# Reading the interface of a minibinder against a carboxymuconolactone decarboxylase-like protein

The starting design is a 65-residue minibinder that rests its second and third helices and its C-terminal loop against a largely helical surface of the target, a bacterial carboxymuconolactone decarboxylase-like domain-containing protein.

Target sequence: MARVPFATRENMTPAGQKIWDDIESSRGGVARNYAALLTNPEAADALAGLGGYARYVTPLDLRVKTLAILTAAREAHGHYVWTVNQRGAKEAGISDDIVSAIHEFRAPVGLDAKDAVVVQFVLELLRQHRVSDATFEALRSQVGDAGVVDVLVVSGYYHTLAHALQALEVELPEGTSSALTYQTGNAPGN

Starting binder sequence: KKYTREDATKIVKDYIKENPEDFFFALEAHINKLFPNDKSLRIFSYRLWFKLKKELFGHVGFVMI

Predicted structure:
Amino acid sequence: MARVPFATRENMTPAGQKIWDDIESSRGGVARNYAALLTNPEAADALAGLGGYARYVTPLDLRVKTLAILTAAREAHGHYVWTVNQRGAKEAGISDDIVSAIHEFRAPVGLDAKDAVVVQFVLELLRQHRVSDATFEALRSQVGDAGVVDVLVVSGYYHTLAHALQALEVELPEGTSSALTYQTGNAPGN
Amino acid sequence: KKYTREDATKIVKDYIKENPEDFFFALEAHINKLFPNDKSLRIFSYRLWFKLKKELFGHVGFVMI
Repeated sequence: MARVPFATRENMTPAGQKIWDDIESSRGGVARNYAALLTNPEAADALAGLGGYARYVTPLDLRVKTLAILTAAREAHGHYVWTVNQRGAKEAGISDDIVSAIHEFRAPVGLDAKDAVVVQFVLELLRQHRVSDATFEALRSQVGDAGVVDVLVVSGYYHTLAHALQALEVELPEGTSSALTYQTGNAPGN
Repeated sequence: KKYTREDATKIVKDYIKENPEDFFFALEAHINKLFPNDKSLRIFSYRLWFKLKKELFGHVGFVMI
């Protein structure tokens, strides 16, 4: 269920059906997230384009990308985005302890320096709406100028998607339980 | 327990169908390790996976977001 109807391919214009087919071919189907967003096909297309870049195109190291995604999803309390993407943490080389630290708002405390910089960057941006000089430079030295832009794009896309799905109350895929066990709360300060 | 080749085919197909997200993330890690600097080949590889998945198993519930 969702607060907007789920689009169906049959009920779309030819232009909308092309957008549906592009999303389907690039993701292996049209999940509930994009079925809901396809209520406005042009908006879904724009968002899917950003998502395609974030997932498939960016040369960001998979570990860096995954840390940015999980941090952004946790900050948005994004049940859908978190539950899908935490399954990829192990394959990206991210231990259960690190996933737990992000989930419980303990990160970046206890993370090694490289991981901590990625998490800190995303947290500073989302919580303080600025990134300190020290954190910015630490990330830049790790991923380069283009890499900083890609961290912004990756975290921004999944944060936006998480908020959209929360606002529309899009249910998780059938047979899936949320891996996000705390509602909200006390995101630690700096 | 005795299995036929037909049984094995069904078992393998059912396993993949029930765990599509696990295969995607393993493939993602592999693609990023092999083709870190070739975005065209990465894009091709993901499209090939989704095409093969659709051809072998039809449309499955879990998809990438």

The binder's second helix reaches target Arg55, Tyr56 and the stretch from Arg87 to Glu91. Its third helix runs from target Val57 toward Glu24, and its tail ends among target Tyr80, Val81, Val84 and Leu161.

All structures and effects here are computed rather than measured, with each outcome drawn from a comparison of predicted interfaces. Every variant is built on and compared with the parent sequence, the best design so far. Mutations always refer to the binder.

## 1. p.Phe25Ile

Can isoleucine stand in for Phe25 in the binder's second helix?

The mutation is predicted to impair binding severely. Phe25 lies against target Arg87, Gly88 and Glu91, whereas the variant cannot be placed reliably on the target. A flat ring probably covers this helical surface better than a shorter, branched side chain.

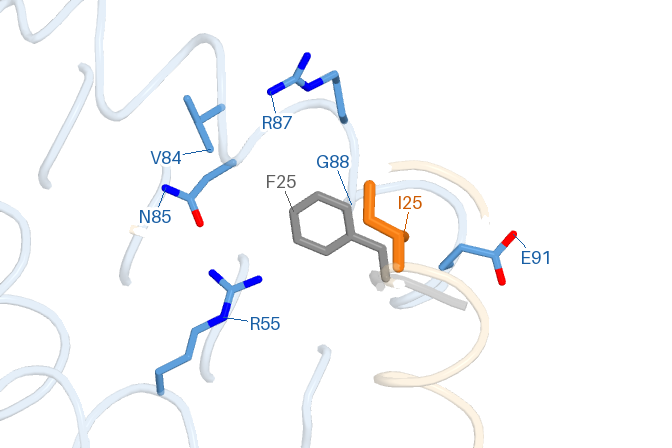
Close-up of p.Phe25Ile, with the old side chain gray, the new one orange and target residues, including Arg87, Gly88 and Glu91, blue. Each close-up shows one of several predicted models, with close polar atoms joined by dashes; the text goes by what most predictions agree on, which may be fewer bonds.

## 2. p.Ala29Tyr + p.Val63Ser

What follows from enlarging a second-helix alanine while making a tail valine polar?

Together they are predicted to impair binding, and no dependable bound arrangement emerges. In the parent, Ala29 touches target Glu91, and Val63 lies along target Arg27, Gly28, Gly29 and Ala31. Tyrosine may crowd its site, or serine may give up useful nonpolar contact; the pair does not separate these possibilities.

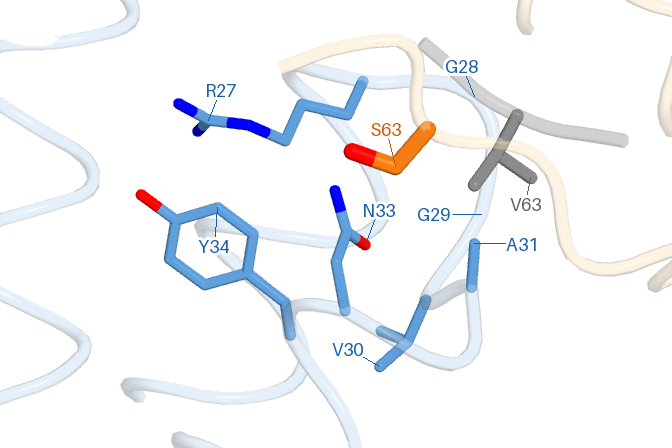
The p.Val63Ser site beside target Arg27, Gly28, Gly29 and Ala31.

## 3. p.Ile43Val + p.Lys53Met

How does the third helix respond to a trimmed isoleucine and an uncharged replacement for lysine?

This variant is predicted to improve binding and becomes the parent sequence. Ile43 rested on target Val57, while Val43 only grazes target Tyr56 and Val57. Lys53 brushed target Gly28, and Met53 has no lasting contact. Elsewhere, target Arg87 gains binder Phe62 as a neighbor and loses its salt bridge to binder Glu21. These contacts do not clearly explain the gain.

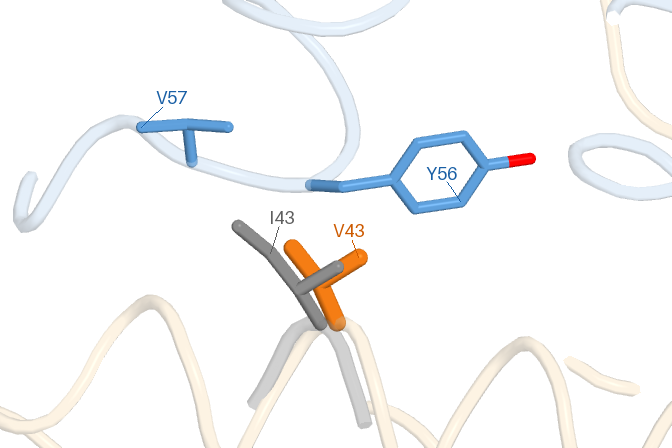
The p.Ile43Val site with target Tyr56 and Val57.

## 4. p.Lys39Ala

What happens when Lys39 in the binder's third helix shrinks to alanine?

Binding is predicted to improve, so Ala39 is carried forward. Both side chains touch target Val57. Alanine may suit this nonpolar neighbor because it keeps the contact without bringing a flexible, charged chain along.

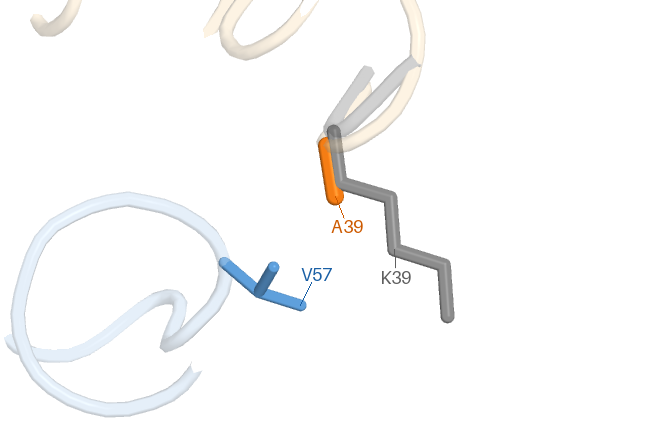
The p.Lys39Ala site next to target Val57.

## 5. p.Phe62Val

How does valine fare in place of the tail's phenylalanine?

It is predicted to impair binding greatly, and the parent stands. Phe62 leaned on target Arg87, but Val62 merely skims target Arg27, Gly28 and Gly29. Binder Met64 and Ile65 lose their packing against target Arg27 and Asn33, respectively. The tail appears to shift, and a new salt bridge from binder Asp22 to target Arg87 does not compensate.

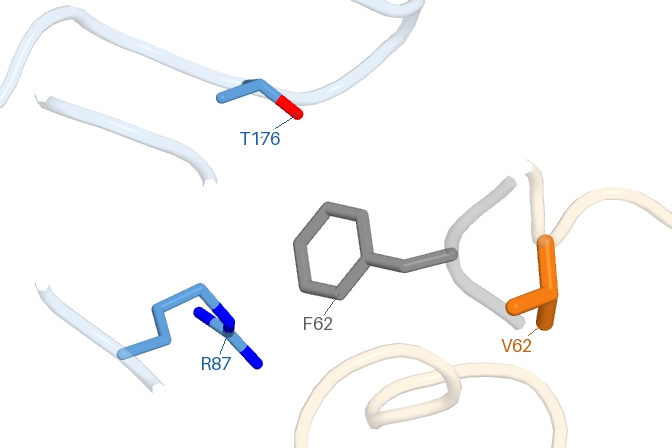
The p.Phe62Val site with target Arg87 and Thr176.

## 6. p.Phe50Ser

What is the effect of exchanging a third-helix aromatic ring for a small hydroxyl side chain?

The exchange is predicted to impair binding sharply. Phe50 covers target Ser26, Arg27 and Gly28. Ser50 still touches target Ser26 and hydrogen-bonds to the target backbone at Glu24, Ser25 and Gly28, while binder Trp49 takes up contact with target Arg27 and Gly28. Binder Val43, Val60 and Phe62 lose contacts. The new hydrogen bonds, which must compete with water, probably cannot repay the loss of the ring's broad surface.

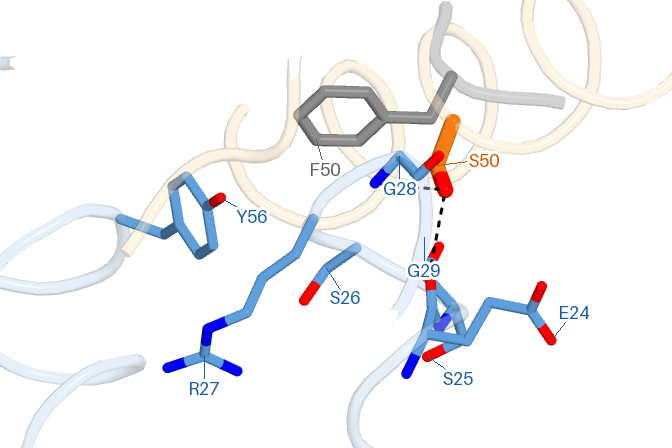
The p.Phe50Ser site along target Glu24 through Gly29, with Tyr56.

## 7. p.Phe23Asp + p.Phe62Val

What if the same tail valine is accompanied by aspartate in the loop before the second helix?

The combination is predicted to improve binding, and both mutations enter the parent sequence. Where Phe23 lay against target Arg87, Asp23 forms a salt bridge to it, and Val62 now touches that arginine as Phe62 did. Binder Phe25 also gains contact with target Arg55, and binder Val63 with target Gly28.

Only Asp23 distinguishes this design from variant 5, so it accounts for the reversal, perhaps by holding the arginine where valine can reach it. Its effect without Val62 is untested.

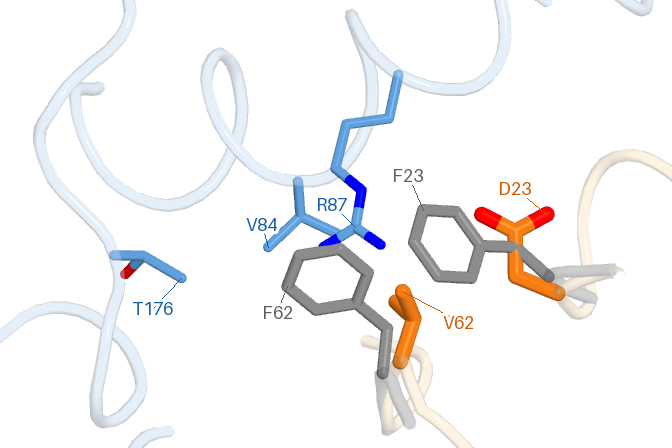
The p.Phe23Asp + p.Phe62Val sites with target Val84, Arg87 and Thr176.

## 8. p.Arg42Glu + p.Tyr46Leu

How do a charge reversal and a tyrosine-to-leucine swap play out in the third helix?

They are predicted to impair binding heavily, leaving the binder's placement uncertain. In the parent, Arg42 hydrogen-bonds to the backbone of target Val57 and Thr58, and Tyr46 lies against target Tyr56. Glutamate cannot donate such bonds and leucine has no aromatic face, so either or both could be responsible.

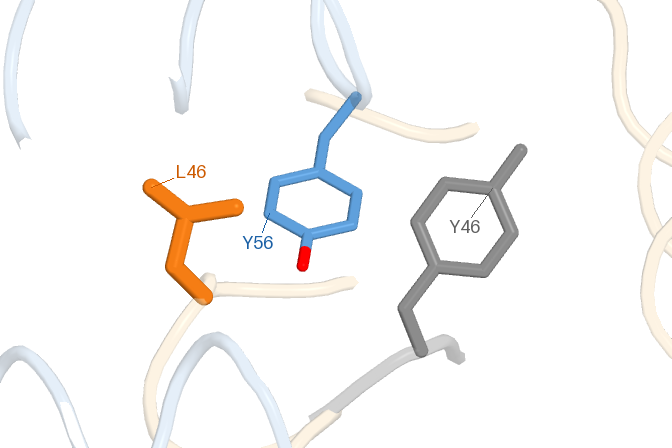
The p.Tyr46Leu site near target Tyr56, with the variant laid onto the parent's pose.

## 9. p.Glu21Asp

Does shortening an acidic loop side chain make a difference?

Predicted binding is essentially unchanged, and the parent keeps Glu21. Its starting salt bridge to target Arg87 disappeared in variant 3, and neither acid now makes a persistent target contact.

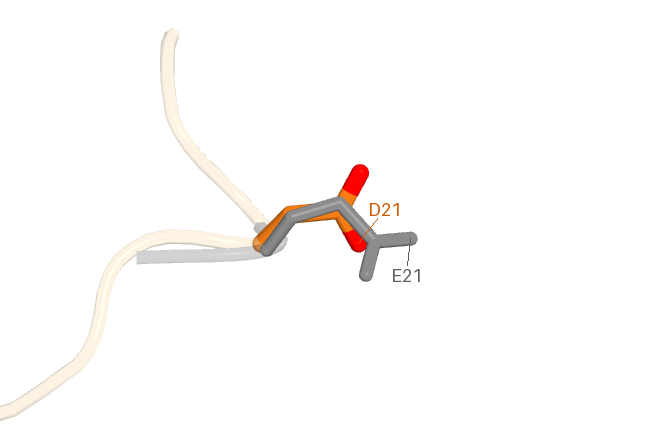
The p.Glu21Asp site, with no target residue close enough to draw.

## 10. p.Phe25Val

What does valine do at binder position 25?

This mutation is predicted to impair binding. Val25 retains contact with target Arg87, Gly88 and Glu91 but misses target Arg55 and Val84, which Phe25 reaches in this parent. Although binder Val62 picks up target Val84, the ring's reach seems to matter, consistent with the isoleucine result.

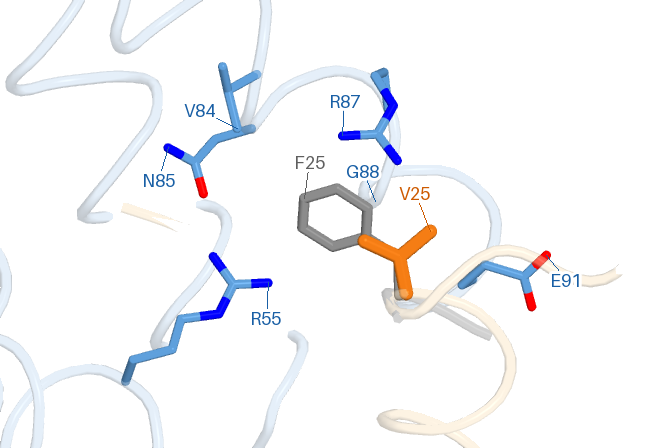
The p.Phe25Val site among target Arg55, Val84, Arg87, Gly88 and Glu91.

## 11. p.Arg47Tyr + p.Ile65Leu

What comes of putting tyrosine in the third helix and leucine at the C-terminus?

Binding is predicted to stay about level, and neither is kept. Arg47 has a salt bridge to target Asp22 and a hydrogen bond to target Ser25; Tyr47 drops these, keeps touching target Ser26 and adds target Tyr56. Leu65, like Ile65, sits among target Tyr80, Val81, Val84 and Leu161, but leaves target Asn33, and its backbone hydrogen bonding moves from target Tyr158 to Arg27 and Tyr157. Gains and losses may cancel.

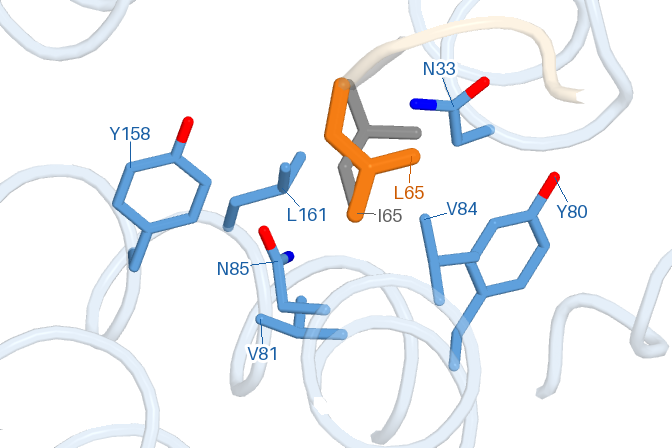
The p.Ile65Leu site among target Tyr80, Val81, Val84 and Leu161.

## 12. p.Leu34Thr + p.Leu56Ile

Does replacing a leucine in each of the second and third helices matter?

Little change in binding is predicted, so the leucines stay. Neither position consistently meets the target before or after mutation, which likely explains the tolerance.

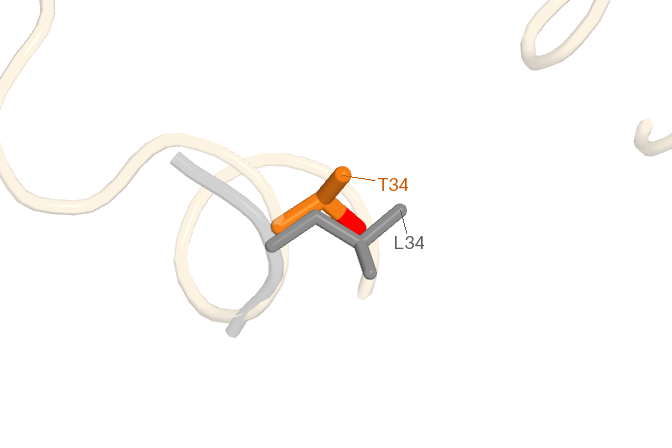
The p.Leu34Thr site, with no target residue within drawing range.

## 13. p.Phe25Glu + p.Arg42Ser

How does the binder fare with glutamate at position 25 and serine at position 42?

The pair is predicted to impair binding drastically, and no trustworthy complex results. It removes both the ring spanning target Arg55, Val84, Arg87, Gly88 and Glu91 and the arginine bonded to the backbone of target Val57 and Thr58. Glutamate may be repelled by target Glu91 and serine may be too short, but their shares of the loss are unknown.

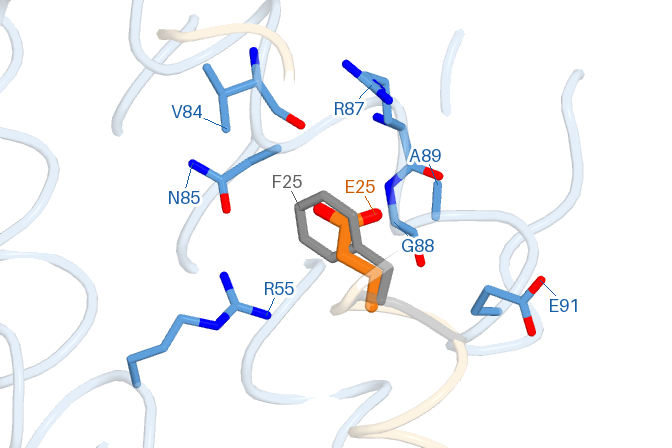
The p.Phe25Glu site near target Arg87, Gly88 and Glu91, with the variant laid onto the parent's pose.

## 14. p.Ala29Ser

What does adding a hydroxyl to binder Ala29 do?

It leaves predicted binding much as it was, and alanine is retained. Simple contact with target Glu91 becomes a hydrogen bond to that residue's backbone, which may just offset the cost of taking the hydroxyl out of water.

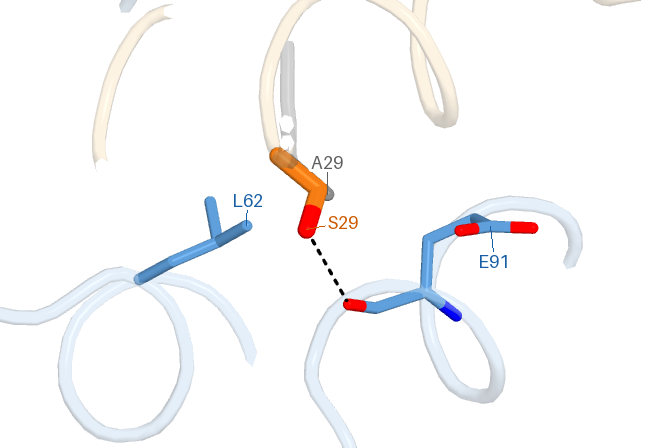
The p.Ala29Ser site with target Leu62 and Glu91.

## 15. p.Lys10Gln + p.Met53Lys

What if the first helix loses a lysine while the third regains one?

No appreciable effect on binding is predicted, and the parent remains. Neither position has a lasting target contact in either form, though binder Ile65 loses its backbone hydrogen bond to target Tyr158. The tolerated return of Lys53 hints that Val43 mattered more in variant 3, without isolating it.

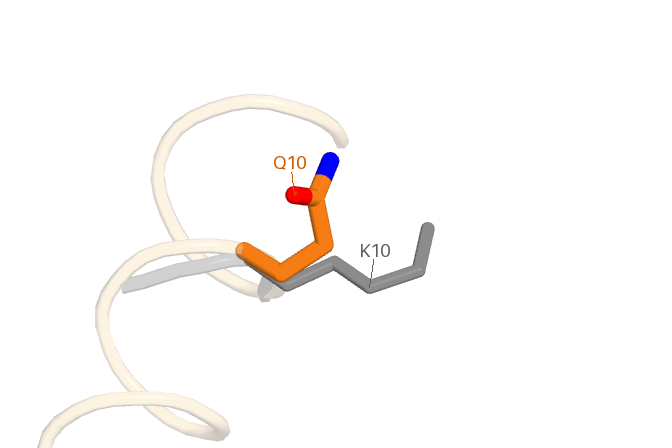
The p.Lys10Gln site, with no target residue near enough to show.

## 16. p.Lys10Gln + p.Met64Pro

How does the same glutamine combine with a proline in the tail?

Predicted binding holds roughly steady, and neither mutation is adopted. Binder position 10 stays out of the interface. Met64 touches target Arg27 and Arg55 and shares a backbone hydrogen bond with the former; Pro64 keeps only target Arg55. Binder Phe25 and Val63 lose target Glu91 and Gly28, respectively, while binder Val62 gains target Val84. The contacts do not show why these losses cost so little.

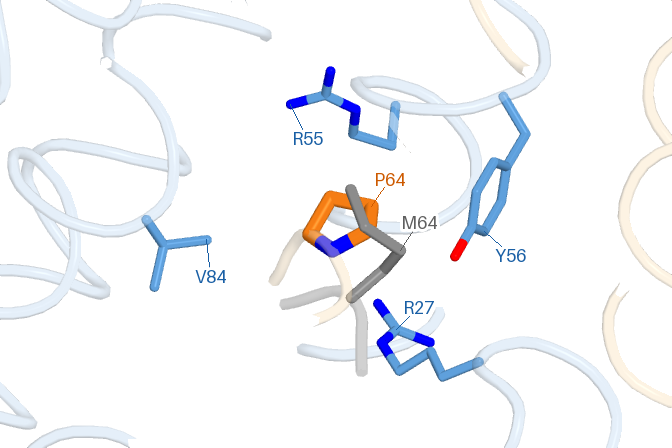
The p.Met64Pro site with target Arg27, Arg55, Tyr56 and Val84.

## The resulting design

The overall best is variant 7, which carries p.Phe23Asp + p.Lys39Ala + p.Ile43Val + p.Lys53Met + p.Phe62Val. Together these are predicted to improve binding greatly over the start.

Final binder sequence: KKYTREDATKIVKDYIKENPEDDFFALEAHINKLFPNDASLRVFSYRLWFKLMKELFGHVGVVMI

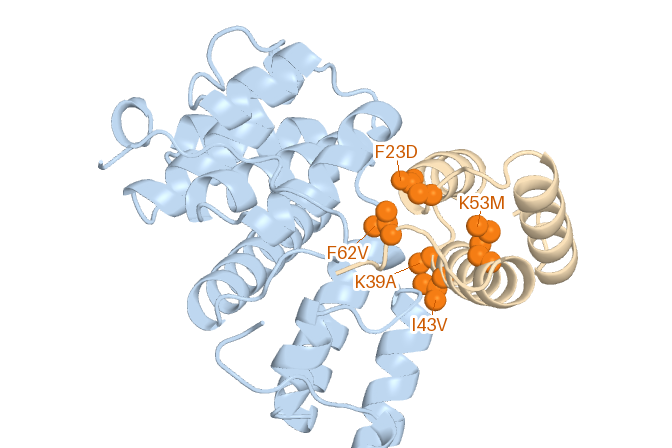
The whole final complex, with the target pale blue, the binder pale orange and side chains that differ from the start as orange spheres.

## What this target wants from a binder

The predictions favor aromatic rings at binder positions 25 and 50, the first spanning target Arg55 and the helix from Val84 to Glu91, the second covering target Ser26 to Gly28. They favor aspartate at binder position 23, paired with target Arg87, when position 62 is valine, and a small nonpolar residue at position 39 beside target Val57.

Binder Arg42, Tyr46 and Val63 are worth preserving for backbone hydrogen bonding, aromatic contact and nonpolar contact, respectively, although the evidence comes only from paired mutations. At binder position 65, either isoleucine or leucine occupies the hydrophobic pocket around target Val81 and Leu161.

The predictions argue against replacing either key phenylalanine with the smaller or polar residues tried, introducing Val62 without Asp23, and combining a bulky residue at binder position 29 with a polar one at 63. They give no reason to trade a broad ring contact for extra hydrogen bonds.